Interviewer: The target is a DUF7513 domain-containing protein: MSRFDKFFAGFSFRESTPDYEPGDVIEVMVTGTEGGDAVARIGDSMLRIEDAPADAVNTRVLVVVETWDEAGHRGTGTYRETVGKSAF

The starting nanobody, numbered sequentially, is: EVQLVESGGGLVQPGGSLRLSCAASGRNLSLKAVAWYRQAPGKGRELVAGITRGGSTNYADSVKGRFTISRDNAKNTLYLQMNSLRPEDTAVYYCAASIYNIRANGLRYPRLYNYWGQGTLVTVSS

Predicted complex (target, then binder):
């Protein structure tokens, strides 16, 4: 699938579904916690983040993807670094 | 199990040039991103130049136009050509490598690198 096809898909009324691979480093906003782990929403999918700082909610972080289930709209990753804060 | 060994440091006059080399050895060398970092006395480590698996580069502003990073995959060697050296370039220079797929703007985060060399000293002085 070409990059143009993904570009046009971004104008649909659905959020995009990420297609990550293990070992990818991604920047995400931590939006909350689930079961003691930080979580982030990425398009229509959720990422559970291990080893994030206790105060990670509302920060931007770098995460190494460990698992990604595109069909299940979920994945896991490991925190590496805090790179920013949410404005509010 | 991956080893990075820097060489090429030394004493050089302002305006001079040096070429640093970093030889990677070990089993299952899958080094996707590589970089040169430096640490001056009393300061933290900072990115000098890095290169992603795809060939995108990131240079510190203070070295742009003077330093060039390159890699030779056949020799598993990373290079840093340093031209027009200044006294503020004085530091220990470290080679770093990552097994992760890092984008160019991520090259400046030391925690993304799995392997580090021992460092080679560059002194720029009259």
């Amino acid at each position: 699938m070409s990059r143009f096809d993904k570009f046009f898909a971004g104008f649909s009324f659905r959020e995009s579904t990420p297609d990550y691979e293990p070992g990818d480093v991604i920047e995400v906003m931590v939006t909350g916690t689930e079961g003691g782990d930080a979580v982030a929403r990425i398009g229509d999918s959720m990422l559970r983040i291990e080893d994030a700082p206790a105060d990670a909610v509302n920060t931007r972080v770098l995460v190494v993807v460990e698992t990604w289930d595109e069909a299940g709209h979920r994945g896991t990753g490991t925190y590496r670094e805090t790179v920013g804060k949410s404005a509010f | 199990e991956v080893q990075l060994v820097e060489s090429g440091g030394g004493l050089v006059q302002p305006g001079g040039s040096l070429r640093l080399s970093c030889a990677a050895s070990g089993r299952n060398l899958s080094l996707k991103a590589v970089a040169w970092y430096r640490q001056a006395p009393g300061k933290g480590r900072e990115l000098v130049a890095g290169i992603t698996r795809g060939g995108s580069t990131n240079y510190a502003d203070s070295v742009k136009g003077r330093f060039t990073i390159s890699r030779d995959n056949a020799k598993n060697t990373l290079y840093l050509q340093m031209n027009s050296l200044r006294p503020e370039d004085t530091a220990v220079y470290y080679c770093a490598a990552s097994i992760y797929n890092i984008r160019a703007n991520g090259l400046r985060y030391p925690r993304l690198y799995n392997y580090w060399g021992q460092g080679t000293l560059v002194t720029v002085s009259s």

Designer: Every structure and outcome here is a computed prediction rather than a measurement.

Interviewer: The first trial is N101E+Y109W, in the binder's CDR3 loop. Asn101 pairs backbones with target Gly23 and Val25 and hydrogen-bonds to Asp24; Tyr109 rests on target Leu62, Glu81 and Val83. True or false: predicted binding stays about equal?

Designer: False; it is far worse, with no reliable placement on the target. Glutamate may repel target Asp24, but either mutation could be responsible.

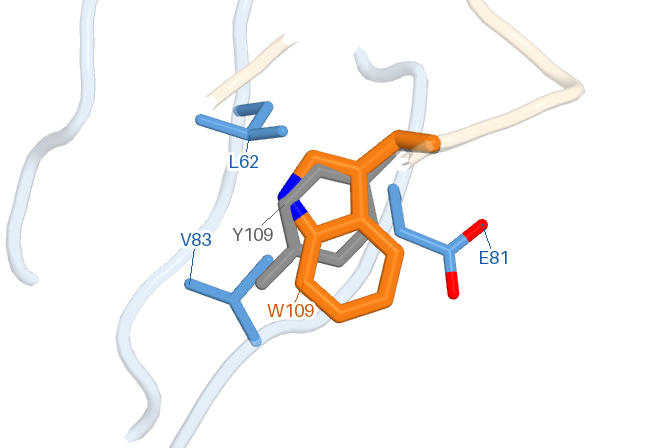
Y109W, overlaid on the earlier pose, is shown with the old side chain gray, the new one orange, and target Leu62, Glu81 and Val83 blue. Each close-up shows one of several predicted models, with close polar atoms joined by dashes; the text goes by what most predictions agree on, which may be fewer bonds.

Interviewer: Binder Arg111 forms a salt bridge with target Glu81. How would R111V fare?

Designer: Likely better, and it becomes the baseline. Valine packs against Glu81, which binder Tyr109 stops touching. Perhaps the salt bridge barely repays the cost of immobilizing a flexible arginine.

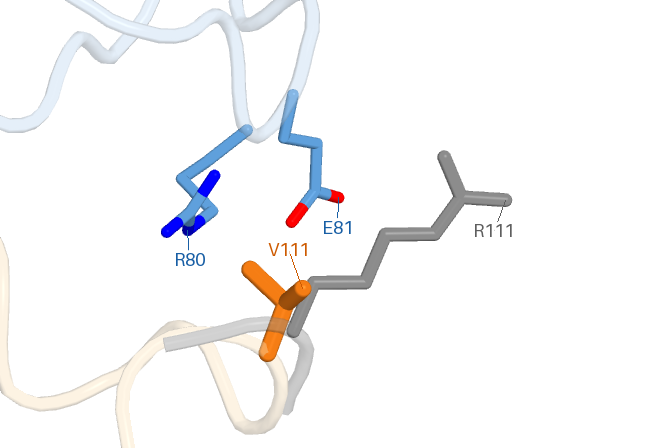
R111V is shown with target Arg80 and Glu81.

Interviewer: Binder Arg103 has no stable contact, while Tyr109 lies on target Leu62 and Val83. Does R103K+Y109L gain or lose predicted affinity?

Designer: It loses heavily and finds no convincing pose. Removing the aromatic ring is a plausible cause, though this pair cannot establish that.

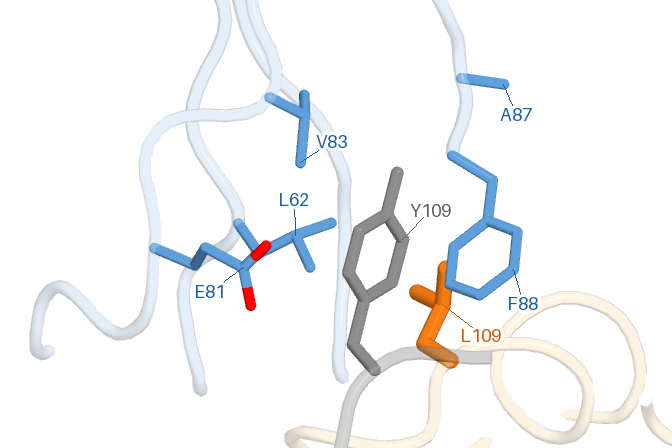
Y109L is shown with target Leu62, Glu81, Val83, Ala87 and Phe88.

Interviewer: Binder Asn101 hydrogen-bonds along target Gly23 to Val25, and Ile102 grazes that valine. What does N101Q+I102W do?

Designer: Predicted binding becomes far weaker, with the placement uncertain. Either larger side chain might disturb the backbone pairing.

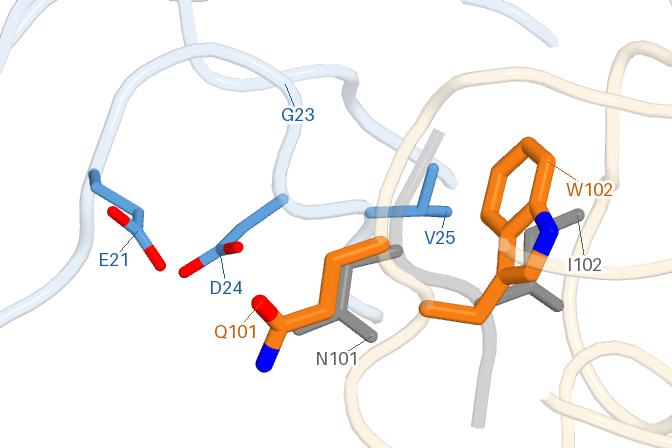
N101Q+I102W is overlaid on the earlier pose, beside target Glu21, Gly23, Asp24 and Val25.

Interviewer: Y109R replaces the binder's ring on target Leu62 and Val83. How does it compare with the baseline?

Designer: It is predicted to bind worse. Arginine reaches both residues, but a flexible, charged chain probably suits these hydrophobic partners less well.

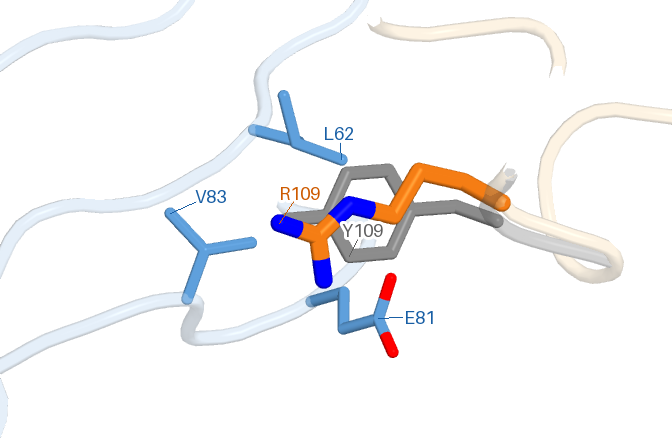
Y109R is shown with target Leu62, Glu81 and Val83.

Interviewer: I102T+Y109T changes the binder residues brushing target Val25 and covering Leu62 and Val83. Is predicted binding about equal to the baseline's?

Designer: No, it is far worse, and no dependable pose emerges. Small, polar threonines presumably offer too little hydrophobic surface at one or both sites.

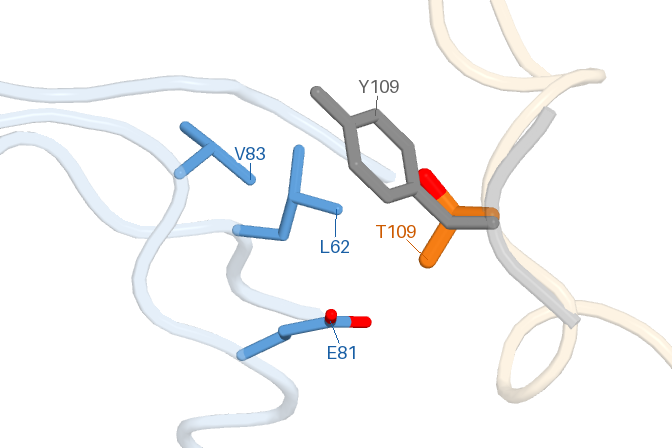
Y109T is overlaid on the earlier pose, beside target Leu62, Glu81 and Val83.

Interviewer: How would the binder fare with Y109F, at that same contact with target Leu62 and Val83?

Designer: Likely on par, so the baseline keeps tyrosine. Phenylalanine preserves both contacts, suggesting that the ring matters and the hydroxyl adds little.

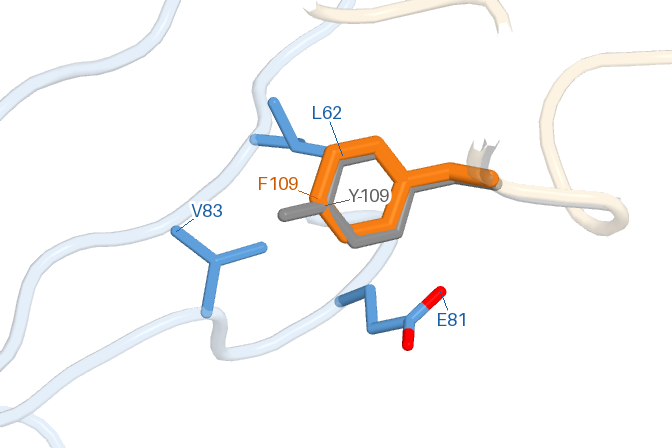
Y109F is shown with target Leu62, Glu81 and Val83.

Interviewer: Binder Arg103 has no lasting partner on the target. Does R103P raise or lower predicted affinity?

Designer: It raises it, and is carried forward. Proline settles on target Val25, while the contact with target Glu81 passes from binder Val111 to Tyr109. Besides adding nonpolar packing, proline may stiffen the loop in a useful shape.

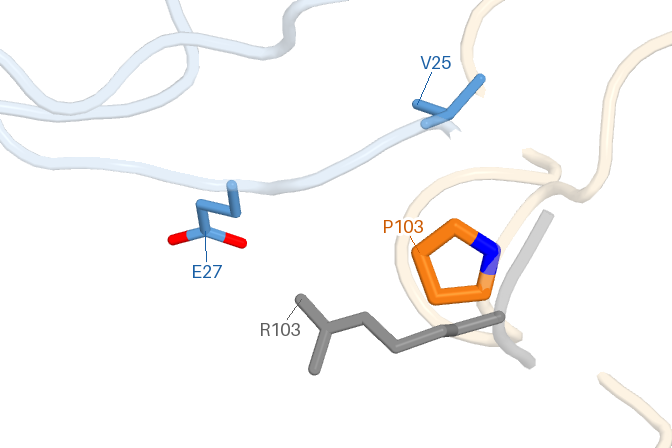
R103P is shown with target Val25 and Glu27.

Interviewer: Binder Val111 now leans on target Arg80. What is the consequence of V111Y?

Designer: Computed binding becomes far weaker. Despite its size, tyrosine only skims target Arg80 and Glu81, so the ring may not fit where valine does.

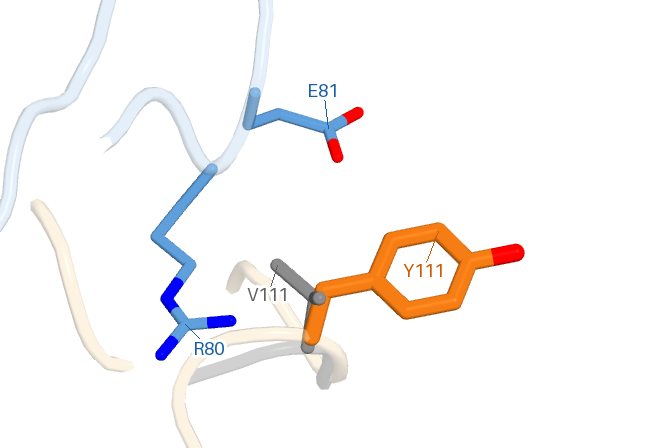
V111Y is shown with target Arg80 and Glu81.

Interviewer: Binder Tyr100 covers target Gly23, Val25 and Val64, while Ile102 just reaches Val25. How does Y100S+I102L compare?

Designer: It is predicted to bind far worse. Leucine packs against target Val25, but serine hardly reaches Gly23 and Val25, and binder Tyr109 leaves target Val83. Losing the ring at 100 probably outweighs anything leucine adds.

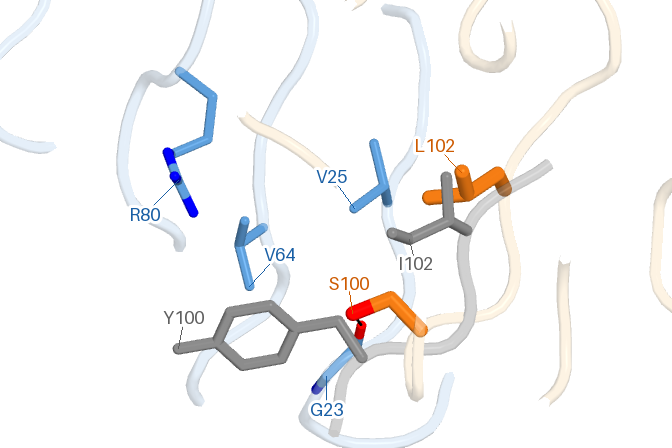
Y100S+I102L is shown with target Gly23, Val25, Val64 and Arg80.

Interviewer: Binder Leu112 sits against target Val25 and Arg80. True or false: L112V leaves predicted binding about the same?

Designer: False; it is far worse. Valine only brushes target Val25 and Leu62. Binder Ile102 replaces Pro103 against target Val25, and binder Val111 replaces Tyr109 against target Glu81. The shorter side chain seems to lack the necessary reach, unsettling its neighbours.

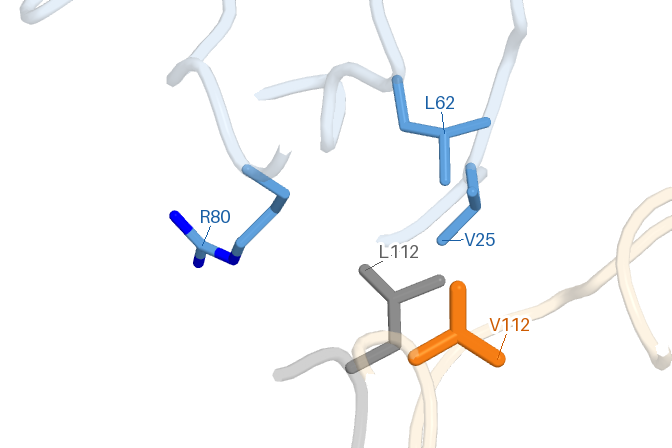
L112V is shown with target Val25, Leu62 and Arg80.

Interviewer: Binder Gly106 grazes target Leu62, and Val111 contacts target Arg80. How would G106N+V111W fare?

Designer: Likely far worse, with no trustworthy pose. Another bulky ring at 111 echoes V111Y, although the asparagine could contribute too.

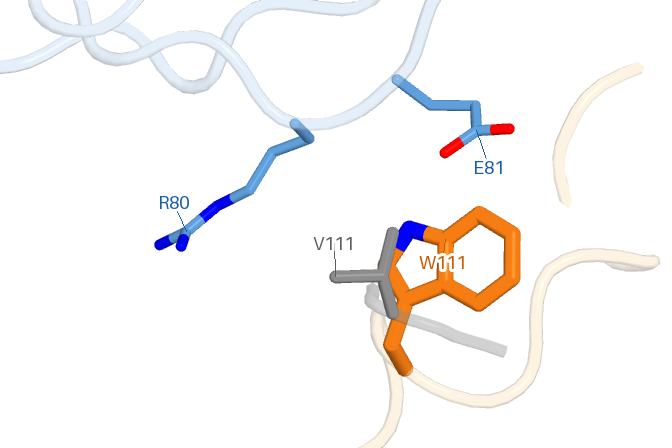
V111W is shown with target Arg80 and Glu81.

Interviewer: In this baseline, binder Tyr109 touches target Leu62, Glu81 and Val83. Does Y109N gain or lose modelled affinity?

Designer: It loses a great deal. Asparagine retains only Leu62, although binder Val111 picks up Glu81. A short polar group apparently cannot span this patch.

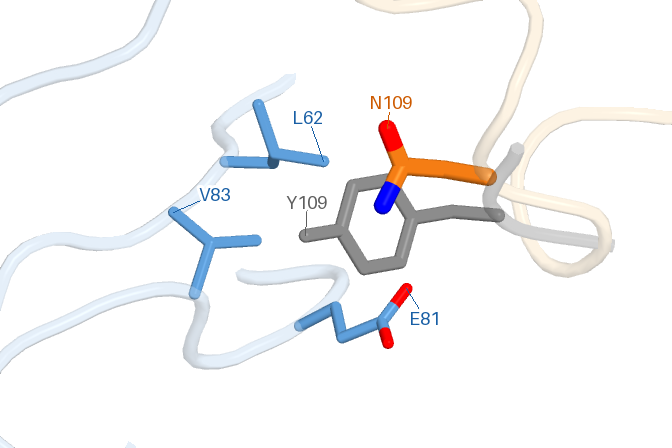
Y109N is shown with target Leu62, Glu81 and Val83.

Interviewer: Y100G removes the binder side chain lying across target Gly23, Val25 and Val64. What follows?

Designer: Predicted binding becomes far weaker. Glycine scarcely meets target Gly23 and Asp24. Binder Asn101 loses its backbone pairing with Gly23 and trades its hydrogen bond to Asp24 for one involving backbone. The ring may therefore also hold its neighbour in position.

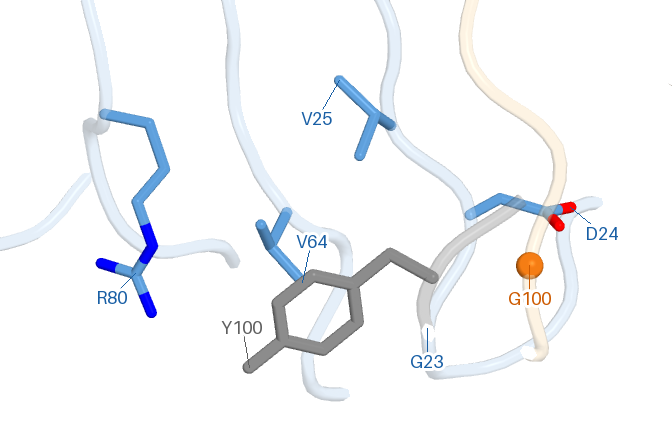
Y100G is shown with target Gly23, Asp24, Val25, Val64 and Arg80.

Interviewer: Y100W+I102L replaces that same tyrosine and the binder isoleucine skimming target Val25. How does it compare?

Designer: It is predicted to bind better and becomes the baseline. Tryptophan keeps target Gly23, Val25 and Val64 and adds Arg80, while leucine packs against Val25. Since I102L also accompanies the far weaker serine variant, a broad ring appears important, though neither mutation's share of this gain is isolated.

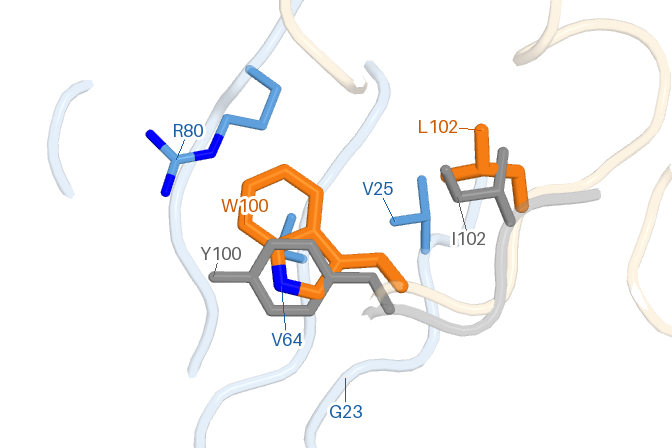
Y100W+I102L is shown with target Gly23, Val25, Val64 and Arg80.

Interviewer: Binder Asn101 bonds to target Gly23, Asp24 and Val25, and Gly106 lightly touches target Leu62. Does N101Y+G106W match the baseline's predicted binding?

Designer: No, it falls far below, without a credible placement. Bulky rings might obstruct the strand pairing or distort the loop; their effects cannot be separated.

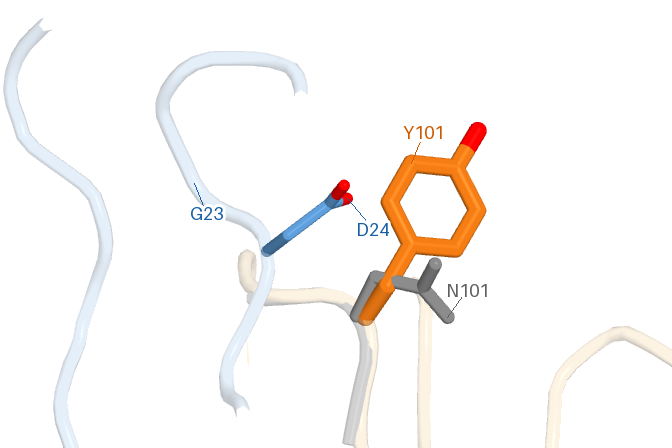
N101Y is overlaid on the earlier pose, beside target Gly23 and Asp24.

Interviewer: Binder Leu102 rests on target Val25, while Gly106 still only grazes target Leu62. How would L102I+G106L fare?

Designer: Likely better, and both mutations are kept. Ile102 makes only faint contact with target Val25, but Leu106 spreads across Val25, Ile26, Glu27 and Leu62. Binder Leu112 also gains Leu62. This packing plausibly outweighs losing binder Asn105's hydrogen bond to target Glu27 and Tyr109's contact with target Glu81, although G106L is not assessed alone.

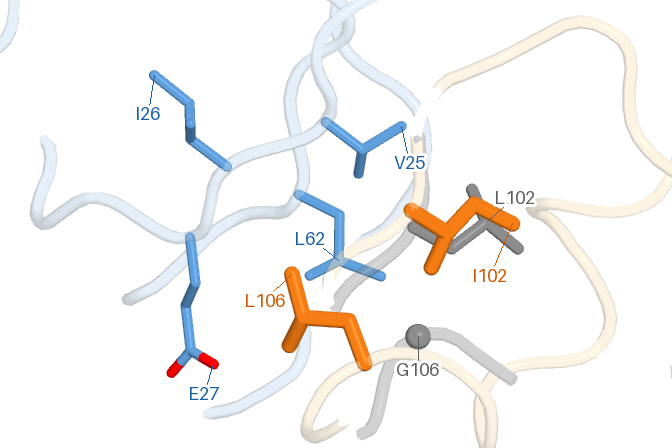
L102I+G106L is shown with target Val25, Ile26, Glu27 and Leu62.

Interviewer: Binder Pro103 contacts target Val25, and Tyr109 covers target Leu62 and Val83. Does P103A+Y109K gain or lose predicted affinity?

Designer: It loses heavily. Lysine keeps Leu62 and forms a salt bridge with target Glu81, but gives up Val83. Alanine makes no stable contact, and binder Leu106 loses target Val25, Ile26 and Glu27. The charge pair apparently cannot replace so much packing.

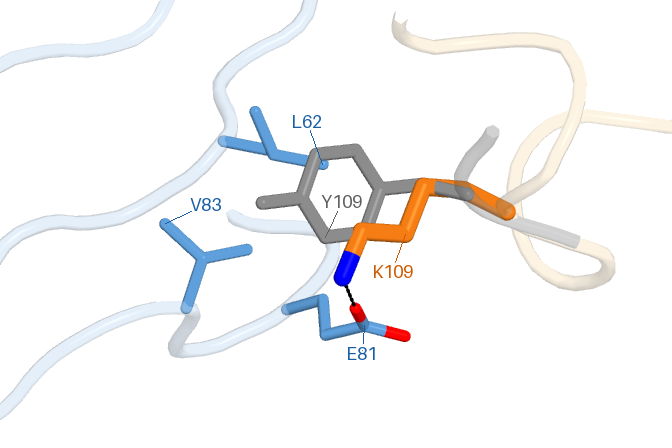
Y109K is shown with target Leu62, Glu81 and Val83.

Interviewer: Which design ranks highest overall?

Designer: The one carrying Y100W+R103P+G106L+R111V, with position 102 back at isoleucine. It has a confidently modelled interface and is predicted to bind far better than the start.

Its sequence is: EVQLVESGGGLVQPGGSLRLSCAASGRNLSLKAVAWYRQAPGKGRELVAGITRGGSTNYADSVKGRFTISRDNAKNTLYLQMNSLRPEDTAVYYCAASIWNIPANLLRYPVLYNYWGQGTLVTVSS

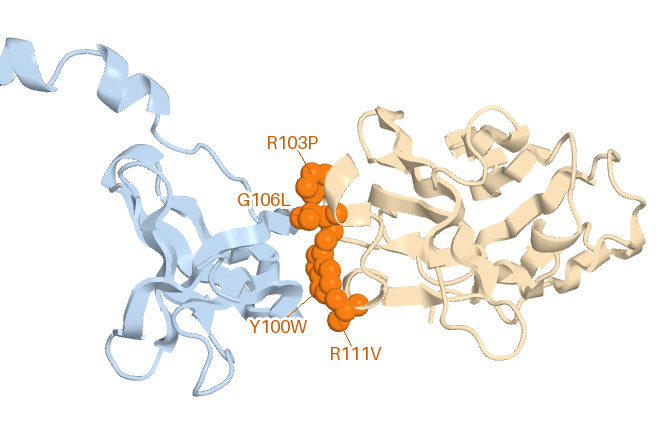
The final complex shows the target in pale blue and the binder in pale orange, with the Y100W+R103P+G106L+R111V side chains as orange spheres.

Interviewer: What does this target want from a binder?

Designer: The predictions favor a CDR3 that pairs with the target strand at Gly23 to Val25 through binder Asn101 and surrounds that pairing with hydrophobic packing. They favor a large aromatic at binder position 100, over target Val25 and Val64, and tyrosine or phenylalanine at 109, over target Leu62 and Val83. Binder Pro103, Leu106 and Leu112 gather around target Val25, while compact Val111 suits target Arg80 and Glu81.

They disfavor small residues at binder position 100, nonaromatic ones at 109, bulky rings at 111 and shortening Leu112. Replacing Asn101 looks risky too, although that evidence comes only from paired mutations. A salt bridge to target Glu81 does not appear worth sacrificing packing for.